Biochemist: What surface does this minibinder cover?

Structural biologist: A largely hydrophobic patch of helix, strands and loops on alkyl hydroperoxide reductase from Ktedonobacter sp. The structures and outcomes are all computed, with nothing measured.

Biochemist: The target sequence is MRSDIVPGAKFPDYELTDHTKTRRRLSELQGINPMILLLSRGHFCPKDHQQHLELAAFYSKIAVAYTRIVTISTDNILEANEFRDAVGAQWPFLSDSGRKVQQDLDIQEYTDPHHNPMIPHTLVLEPNLVIYKIYNGYWFWGRPSTLVRTPVNKGE

The 92-residue starting binder is SKMTFEEFLEENFVLSNTAYLFLLAFAAKLKSKGLTEEEIIEFEKLVLEEYKEKYGDDEKVEFDNLDEDAEFLEEIYKEVKEWIKEVLKKRQ

The two are predicted to dock like this:
Amino acid sequence: MRSDIVPGAKFPDYELTDHTKTRRRLSELQGINPMILLLSRGHFCPKDHQQHLELAAFYSKIAVAYTRIVTISTDNILEANEFRDAVGAQWPFLSDSGRKVQQDLDIQEYTDPHHNPMIPHTLVLEPNLVIYKIYNGYWFWGRPSTLVRTPVNKGE
Amino acid sequence: SKMTFEEFLEENFVLSNTAYLFLLAFAAKLKSKGLTEEEIIEFEKLVLEEYKEKYGDDEKVEFDNLDEDAEFLEEIYKEVKEWIKEVLKKRQ
């Protein structure tokens, strides 16, 4: 991850095309609310599927909490839409198939050159894209009753 | 020396990863309204006391069901909005 992407800093206001072929800007998707931002390996990864299934189940129950969720992956638009439908998510999935966000953030998973995905991250953003928390790796998914800790994975 | 919000959550709750993320999003919202980490922890202590009074739990609060976690978070959010206004008003 770029060394300036740290708590207290502003996350870059990327503009990407979403699962419906609509251009979306992160600041406009966030509005005045906190945001959970998922940088995902994409539709091919079973662990990312499990994470998104859990979030989708929880999201439908607390929509009144006004938290925005956005997923970015290196999937193309069709793959992003299929992934979103498969996990029952009701939030925008943004396509970084051109890998501009991946390269700008320096989050290439070099150990998987076939998929060339993002190293997965979960960010919690205050309004105005201010970074509150950053977690990287696979540690958060597939554990419905596991206690949550600080991130333990440095991008494996 | 100062306890972080994450440390407070770990010491007082048993949470799913999803519930943990939404509690962090709640804290992010409170920070955007001008509350300090210490003030956010004080809010959560009041919420914890209310939960234990309602459910009679003297140990860590356990949220191992996504539906229960969501309902609890929604209830807290509604109940503390007025207290946040009063805290911010006092500081002006």

How do they meet?

Structural biologist: The binder's second helix lies across the target's I36, F58 and Y132. Its first helix reaches the target's K133, and its fourth flanks F58 and K61.

Biochemist: In the binder's second helix, Y20 grazes target Y135 and R149. Does Y20F leave predicted binding unchanged?

Structural biologist: No, it goes up, and we keep the mutation. F20 rests against the target's Y135 and L147, probably because losing the hydroxyl suits those nonpolar surfaces.

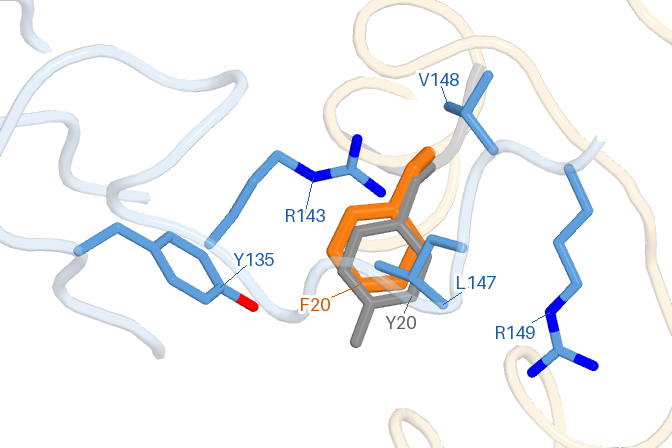
Y20F near target Y135 and L147, with the old side chain gray, the new one orange and target residues blue. These views use one predicted model apiece and draw its polar contacts as dashes; the text goes by what most predictions agree on, which may be fewer bonds.

Biochemist: Binder E6 forms a salt bridge with target K133 and a hydrogen bond with Y135, while E37, in the third helix, brushes Y132. Is binding predicted to improve with E6Q and E37W?

Structural biologist: No, it is far worse. W37 leans on target Y132, and Q6 hydrogen-bonds to K133, but the salt bridge and Y135 bond disappear. The lost charge may matter, though the mutations aren't separated.

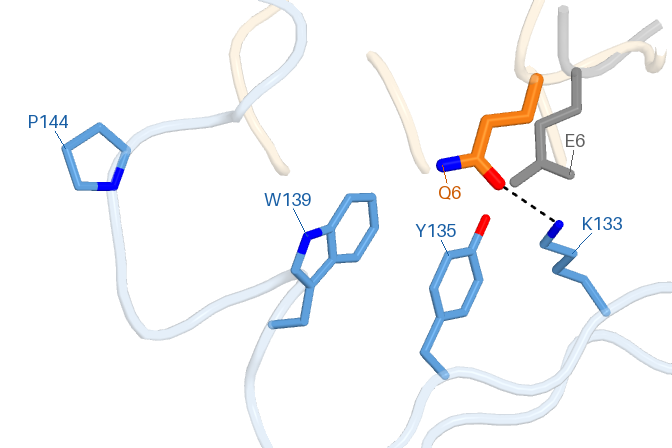
E6Q beside target K133 and Y135.

Biochemist: Binder Y77, in the fourth helix, touches target V64 and Y66. Is Y77F, together with E6Y at the K133 contact, harmful or helpful?

Structural biologist: Harmful, the prediction suggests. Y6 only skims target Y135, and F77 only skims I62. Both positions lose their partners, so either could be responsible.

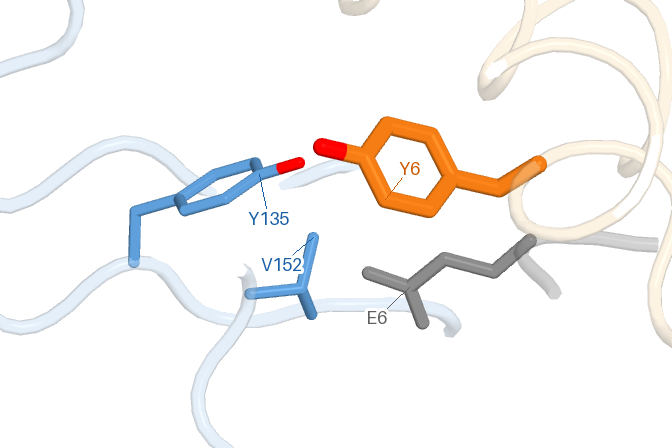
E6Y near target Y135 and V152, with the old binder overlaid on the new pose.

Biochemist: The binder's loop residue L15 lightly touches target L147, as E37 does Y132. What affinity change is expected for L15A with E37A?

Structural biologist: A decrease. A15 grazes target G142 and R143, A37 has no steady partner, and the binder shifts. Even these marginal side chains may help position it.

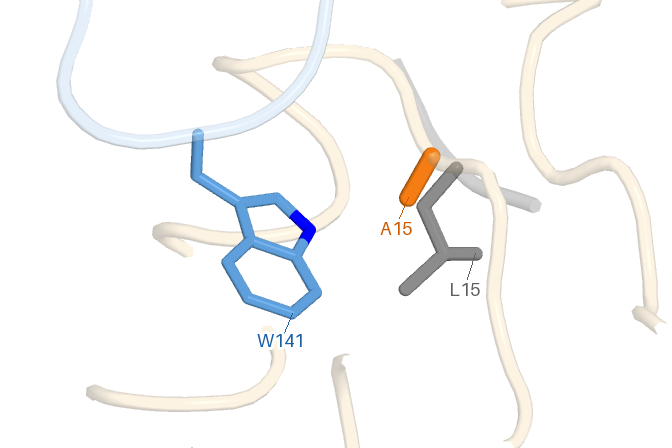
L15A near target W141, with the old binder overlaid on the new pose.

Biochemist: Binder F13, in that loop, also just reaches target L147. Does F13D leave modelled binding unchanged?

Structural biologist: No, it goes down. D13 makes no lasting contact, the pose moves, and binder F20 leaves target Y135 and L147. Perhaps the ring supports the loop in a way aspartate cannot.

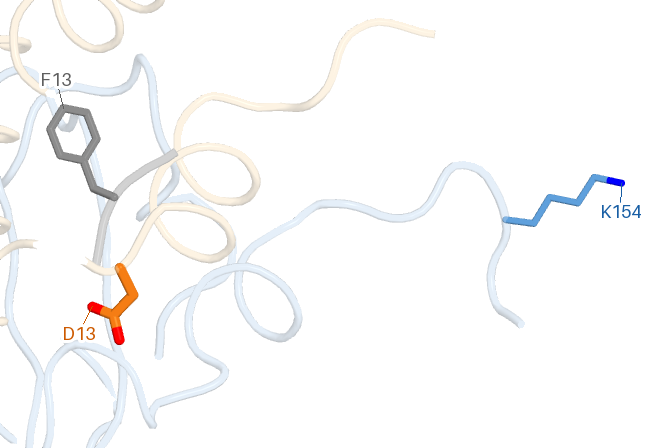
F13D with target K154.

Biochemist: Binder F20 lies against target Y135 and L147, and E37 at the edge of Y132. Is the F20Y, E37R variant predicted to bind better?

Structural biologist: No, worse. Y20 hardly reaches Y135, and R37 finds no steady partner. That fits the earlier preference for phenylalanine, though arginine may contribute.

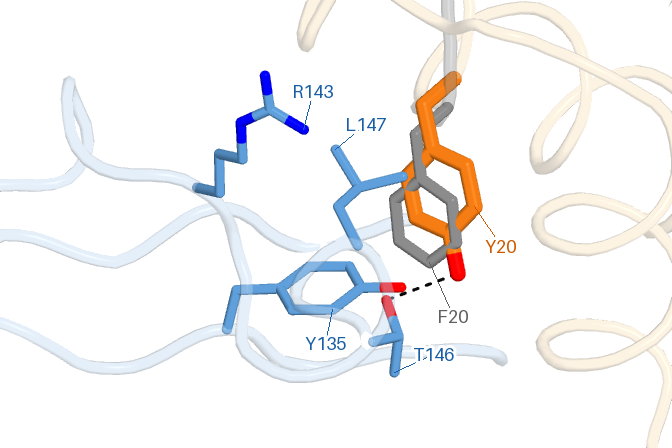
F20Y near target Y135 and L147.

Biochemist: In the fourth helix, binder E74 touches target I62 and hydrogen-bonds to A63's backbone. Is E74D harmful or helpful?

Structural biologist: Neither, going by the prediction, so the best design so far still carries only Y20F. D74 keeps those contacts and adds a backbone bond to target V64, but losses elsewhere may offset that.

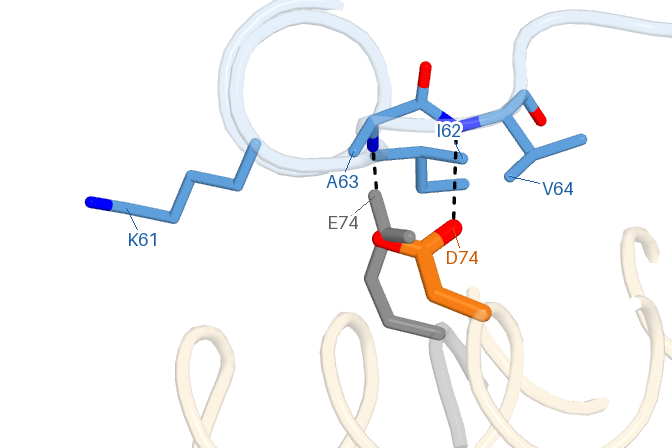
E74D beside target I62, A63 and V64.

Biochemist: Binder F22 nestles among target I36, F58, Y59, I62 and T67, and D69 touches F58. What affinity change is expected from F22E with D69Y?

Structural biologist: A decrease. Neither new residue holds a contact, and the binder shifts. A carboxylate probably fits that hydrophobic pocket poorly, but D69Y could share the blame.

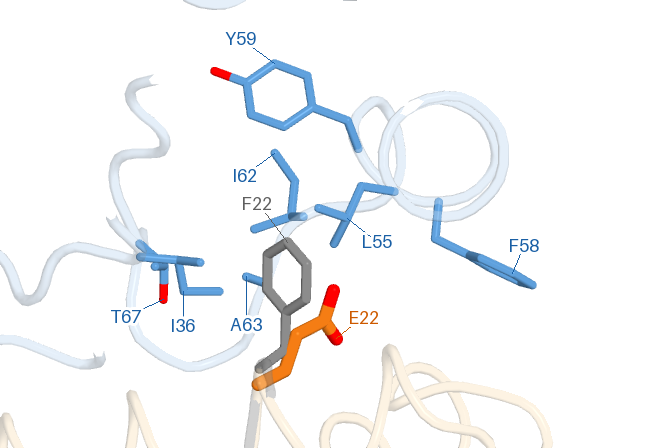
F22E by target I36, F58 and I62.

Biochemist: Binder N12, in the first helix, and G56, in a loop, have no steady target contacts. Do N12D and G56F leave predicted binding unchanged?

Structural biologist: No, it drops. Neither replacement engages the target, yet binder E6 loses its bond to target Y135. The effect seems indirect, and the contacts don't reveal its cause.

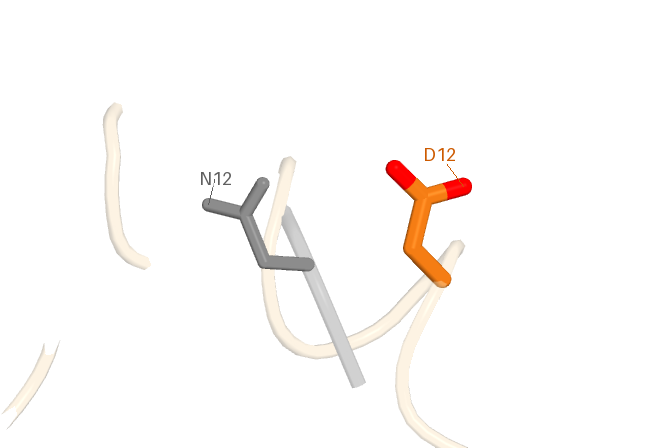
N12D, with the old binder overlaid on the new pose and no target residue close enough to draw.

Biochemist: Back to binder E37, which brushes target Y132. Is binding predicted to be better with E37R alone?

Structural biologist: No, worse. R37 gains a salt bridge to target E156, but the pose shifts, separating binder A19 from target F58 and binder F22 from I62. The bridge apparently doesn't repay the lost packing.

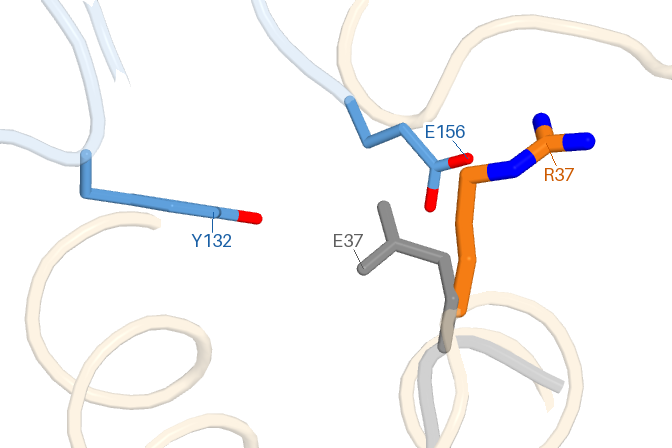
E37R with target Y132 and E156.

Biochemist: Binder F22 fills the pocket by target F58, and A28, on the same helix, meets E126 and Y132. Are F22P and A28E harmful or helpful?

Structural biologist: Very harmful, by prediction. No reliable bound arrangement emerges, so there are no contacts to read. Proline could disrupt the helix, and glutamate could repel target E126.

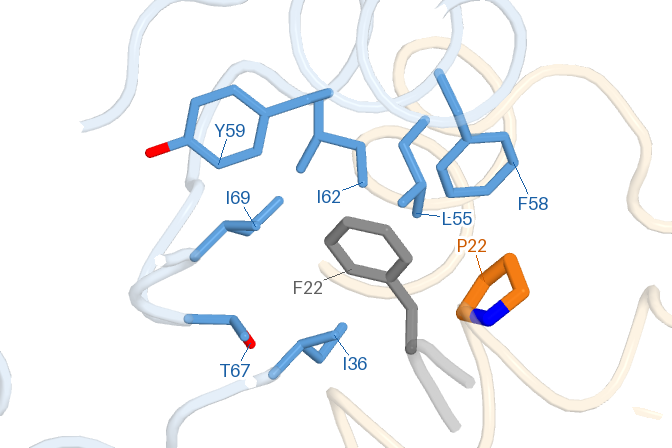
F22P near target I36 and F58, with the variant overlaid on the earlier design's pose.

Biochemist: Binder E6 pairs with target K133 and Y135. What is the expected affinity change for E6K alone?

Structural biologist: A large decrease. K6 loses both polar interactions and merely grazes target Y135 and W139. Every replacement tried here removes the negative charge, which points to the K133 salt bridge as important.

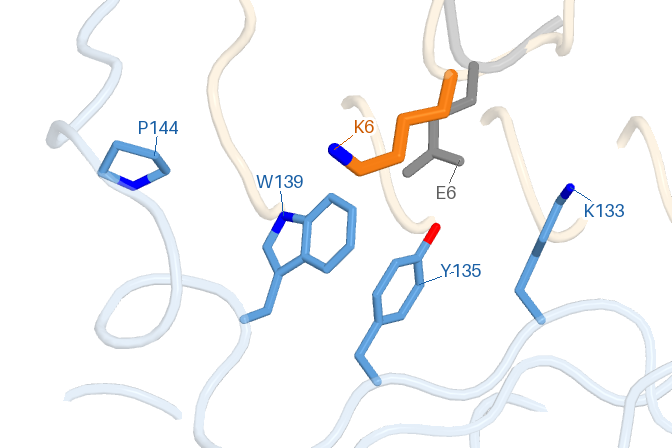
E6K near target K133, Y135 and W139.

Biochemist: Binder L24, in the second helix, covers target V124, Y132, K133 and Y135, while L73, in the fourth, touches F58. Do L24K and L73D leave computed binding unchanged?

Structural biologist: No, it goes down. K24 makes only glancing contact, D73 meets target I62 instead of F58, and the pose shifts. Both put charge on nonpolar surfaces, a plausible cost.

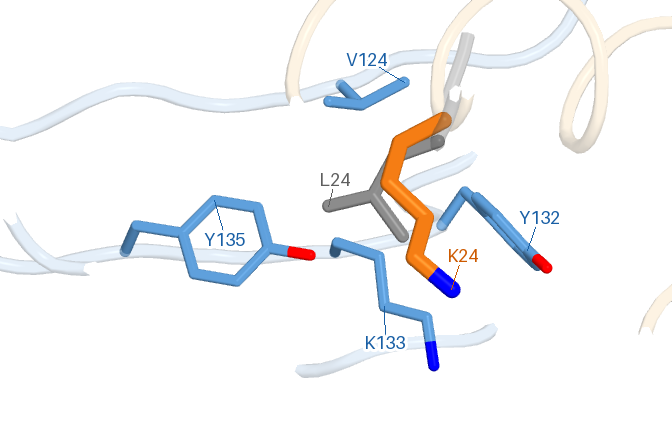
L24K beside target V124, Y132 and Y135.

Biochemist: Binder E10, in the first helix, touches target L147 in the best design so far. Is binding predicted to improve with E10K plus L73V at the F58 contact?

Structural biologist: Yes, and both carry forward. K10 lies against target W141, and V73 touches F58 and I62. The pose shifts, bringing binder F20 onto W141 and binder L15 into a backbone hydrogen bond with target R143. Lysine can suit an aromatic face, but neither mutation earns sole credit.

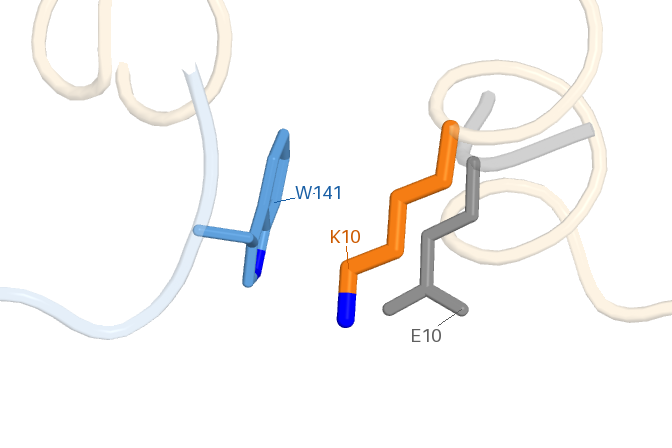
E10K beside target W141, with the old binder overlaid on the new pose.

Biochemist: Binder F22 now contacts target I36, L55, F58, Y59, A65 and T67. Is F22H harmful or helpful?

Structural biologist: Very harmful in the model. H22 touches just F58 and I62, the binder moves, and its backbone bond from L15 to target R143 breaks. The smaller, more polar ring probably cannot fill the pocket.

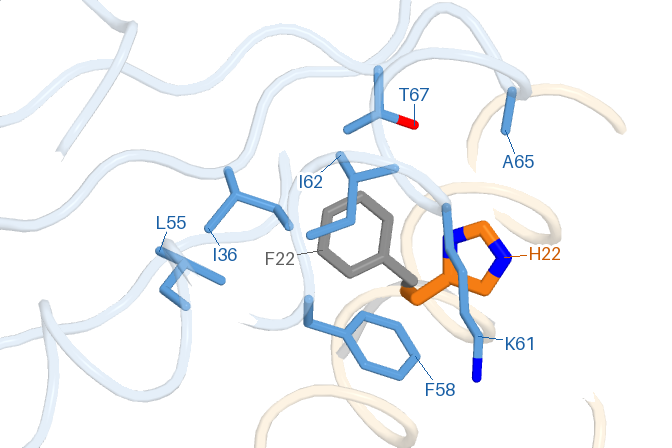
H22 from the F22H mutation near target F58 and I62.

Biochemist: Binder L30, in the second helix, has no steady target contact, and E74 bonds to target A63's backbone. What affinity change is expected from L30M with E74L?

Structural biologist: An increase, so both stay. M30 remains off the interface, while L74 trades the hydrogen bond for nonpolar contact with target I62. That may explain the gain, though M30 could act indirectly.

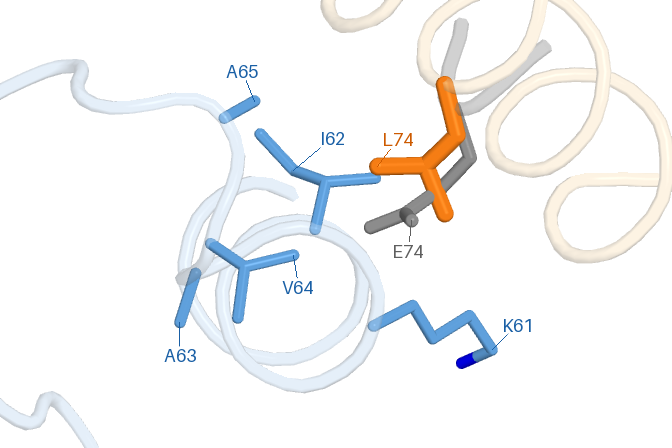
E74L beside target I62 and A63.

Biochemist: Which design is best overall?

Structural biologist: That last variant, carrying E10K, Y20F, L30M, L73V and E74L. Its interface is confidently modelled, and its predicted binding is far better than the starting design's.

Its sequence is SKMTFEEFLKENFVLSNTAFLFLLAFAAKMKSKGLTEEEIIEFEKLVLEEYKEKYGDDEKVEFDNLDEDAEFVLEIYKEVKEWIKEVLKKRQ

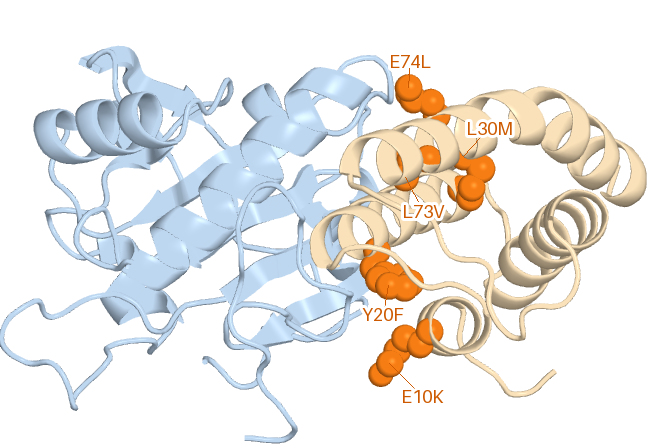
The final complex, with the target pale blue, the binder pale orange and the changed side chains as orange spheres.

Biochemist: So what does this target want from a binder?

Structural biologist: The predictions favor a hydrophobic second helix, with binder F22 in the pocket around target I36 and F58, phenylalanine over tyrosine at 20, and L21 and L24 against the target's strands. They also favor glutamate at binder position 6, facing target K133 and Y135. Binder K10 against target W141, and nonpolar V73 and L74 against F58 and I62, look useful, though each arrived with another mutation.

The things to avoid are polar residues or proline at binder position 22, loss of the negative charge at 6, aspartate at 13, arginine at 37, and probably charges at 24 and 73. An added polar contact seems worth little when it costs hydrophobic packing.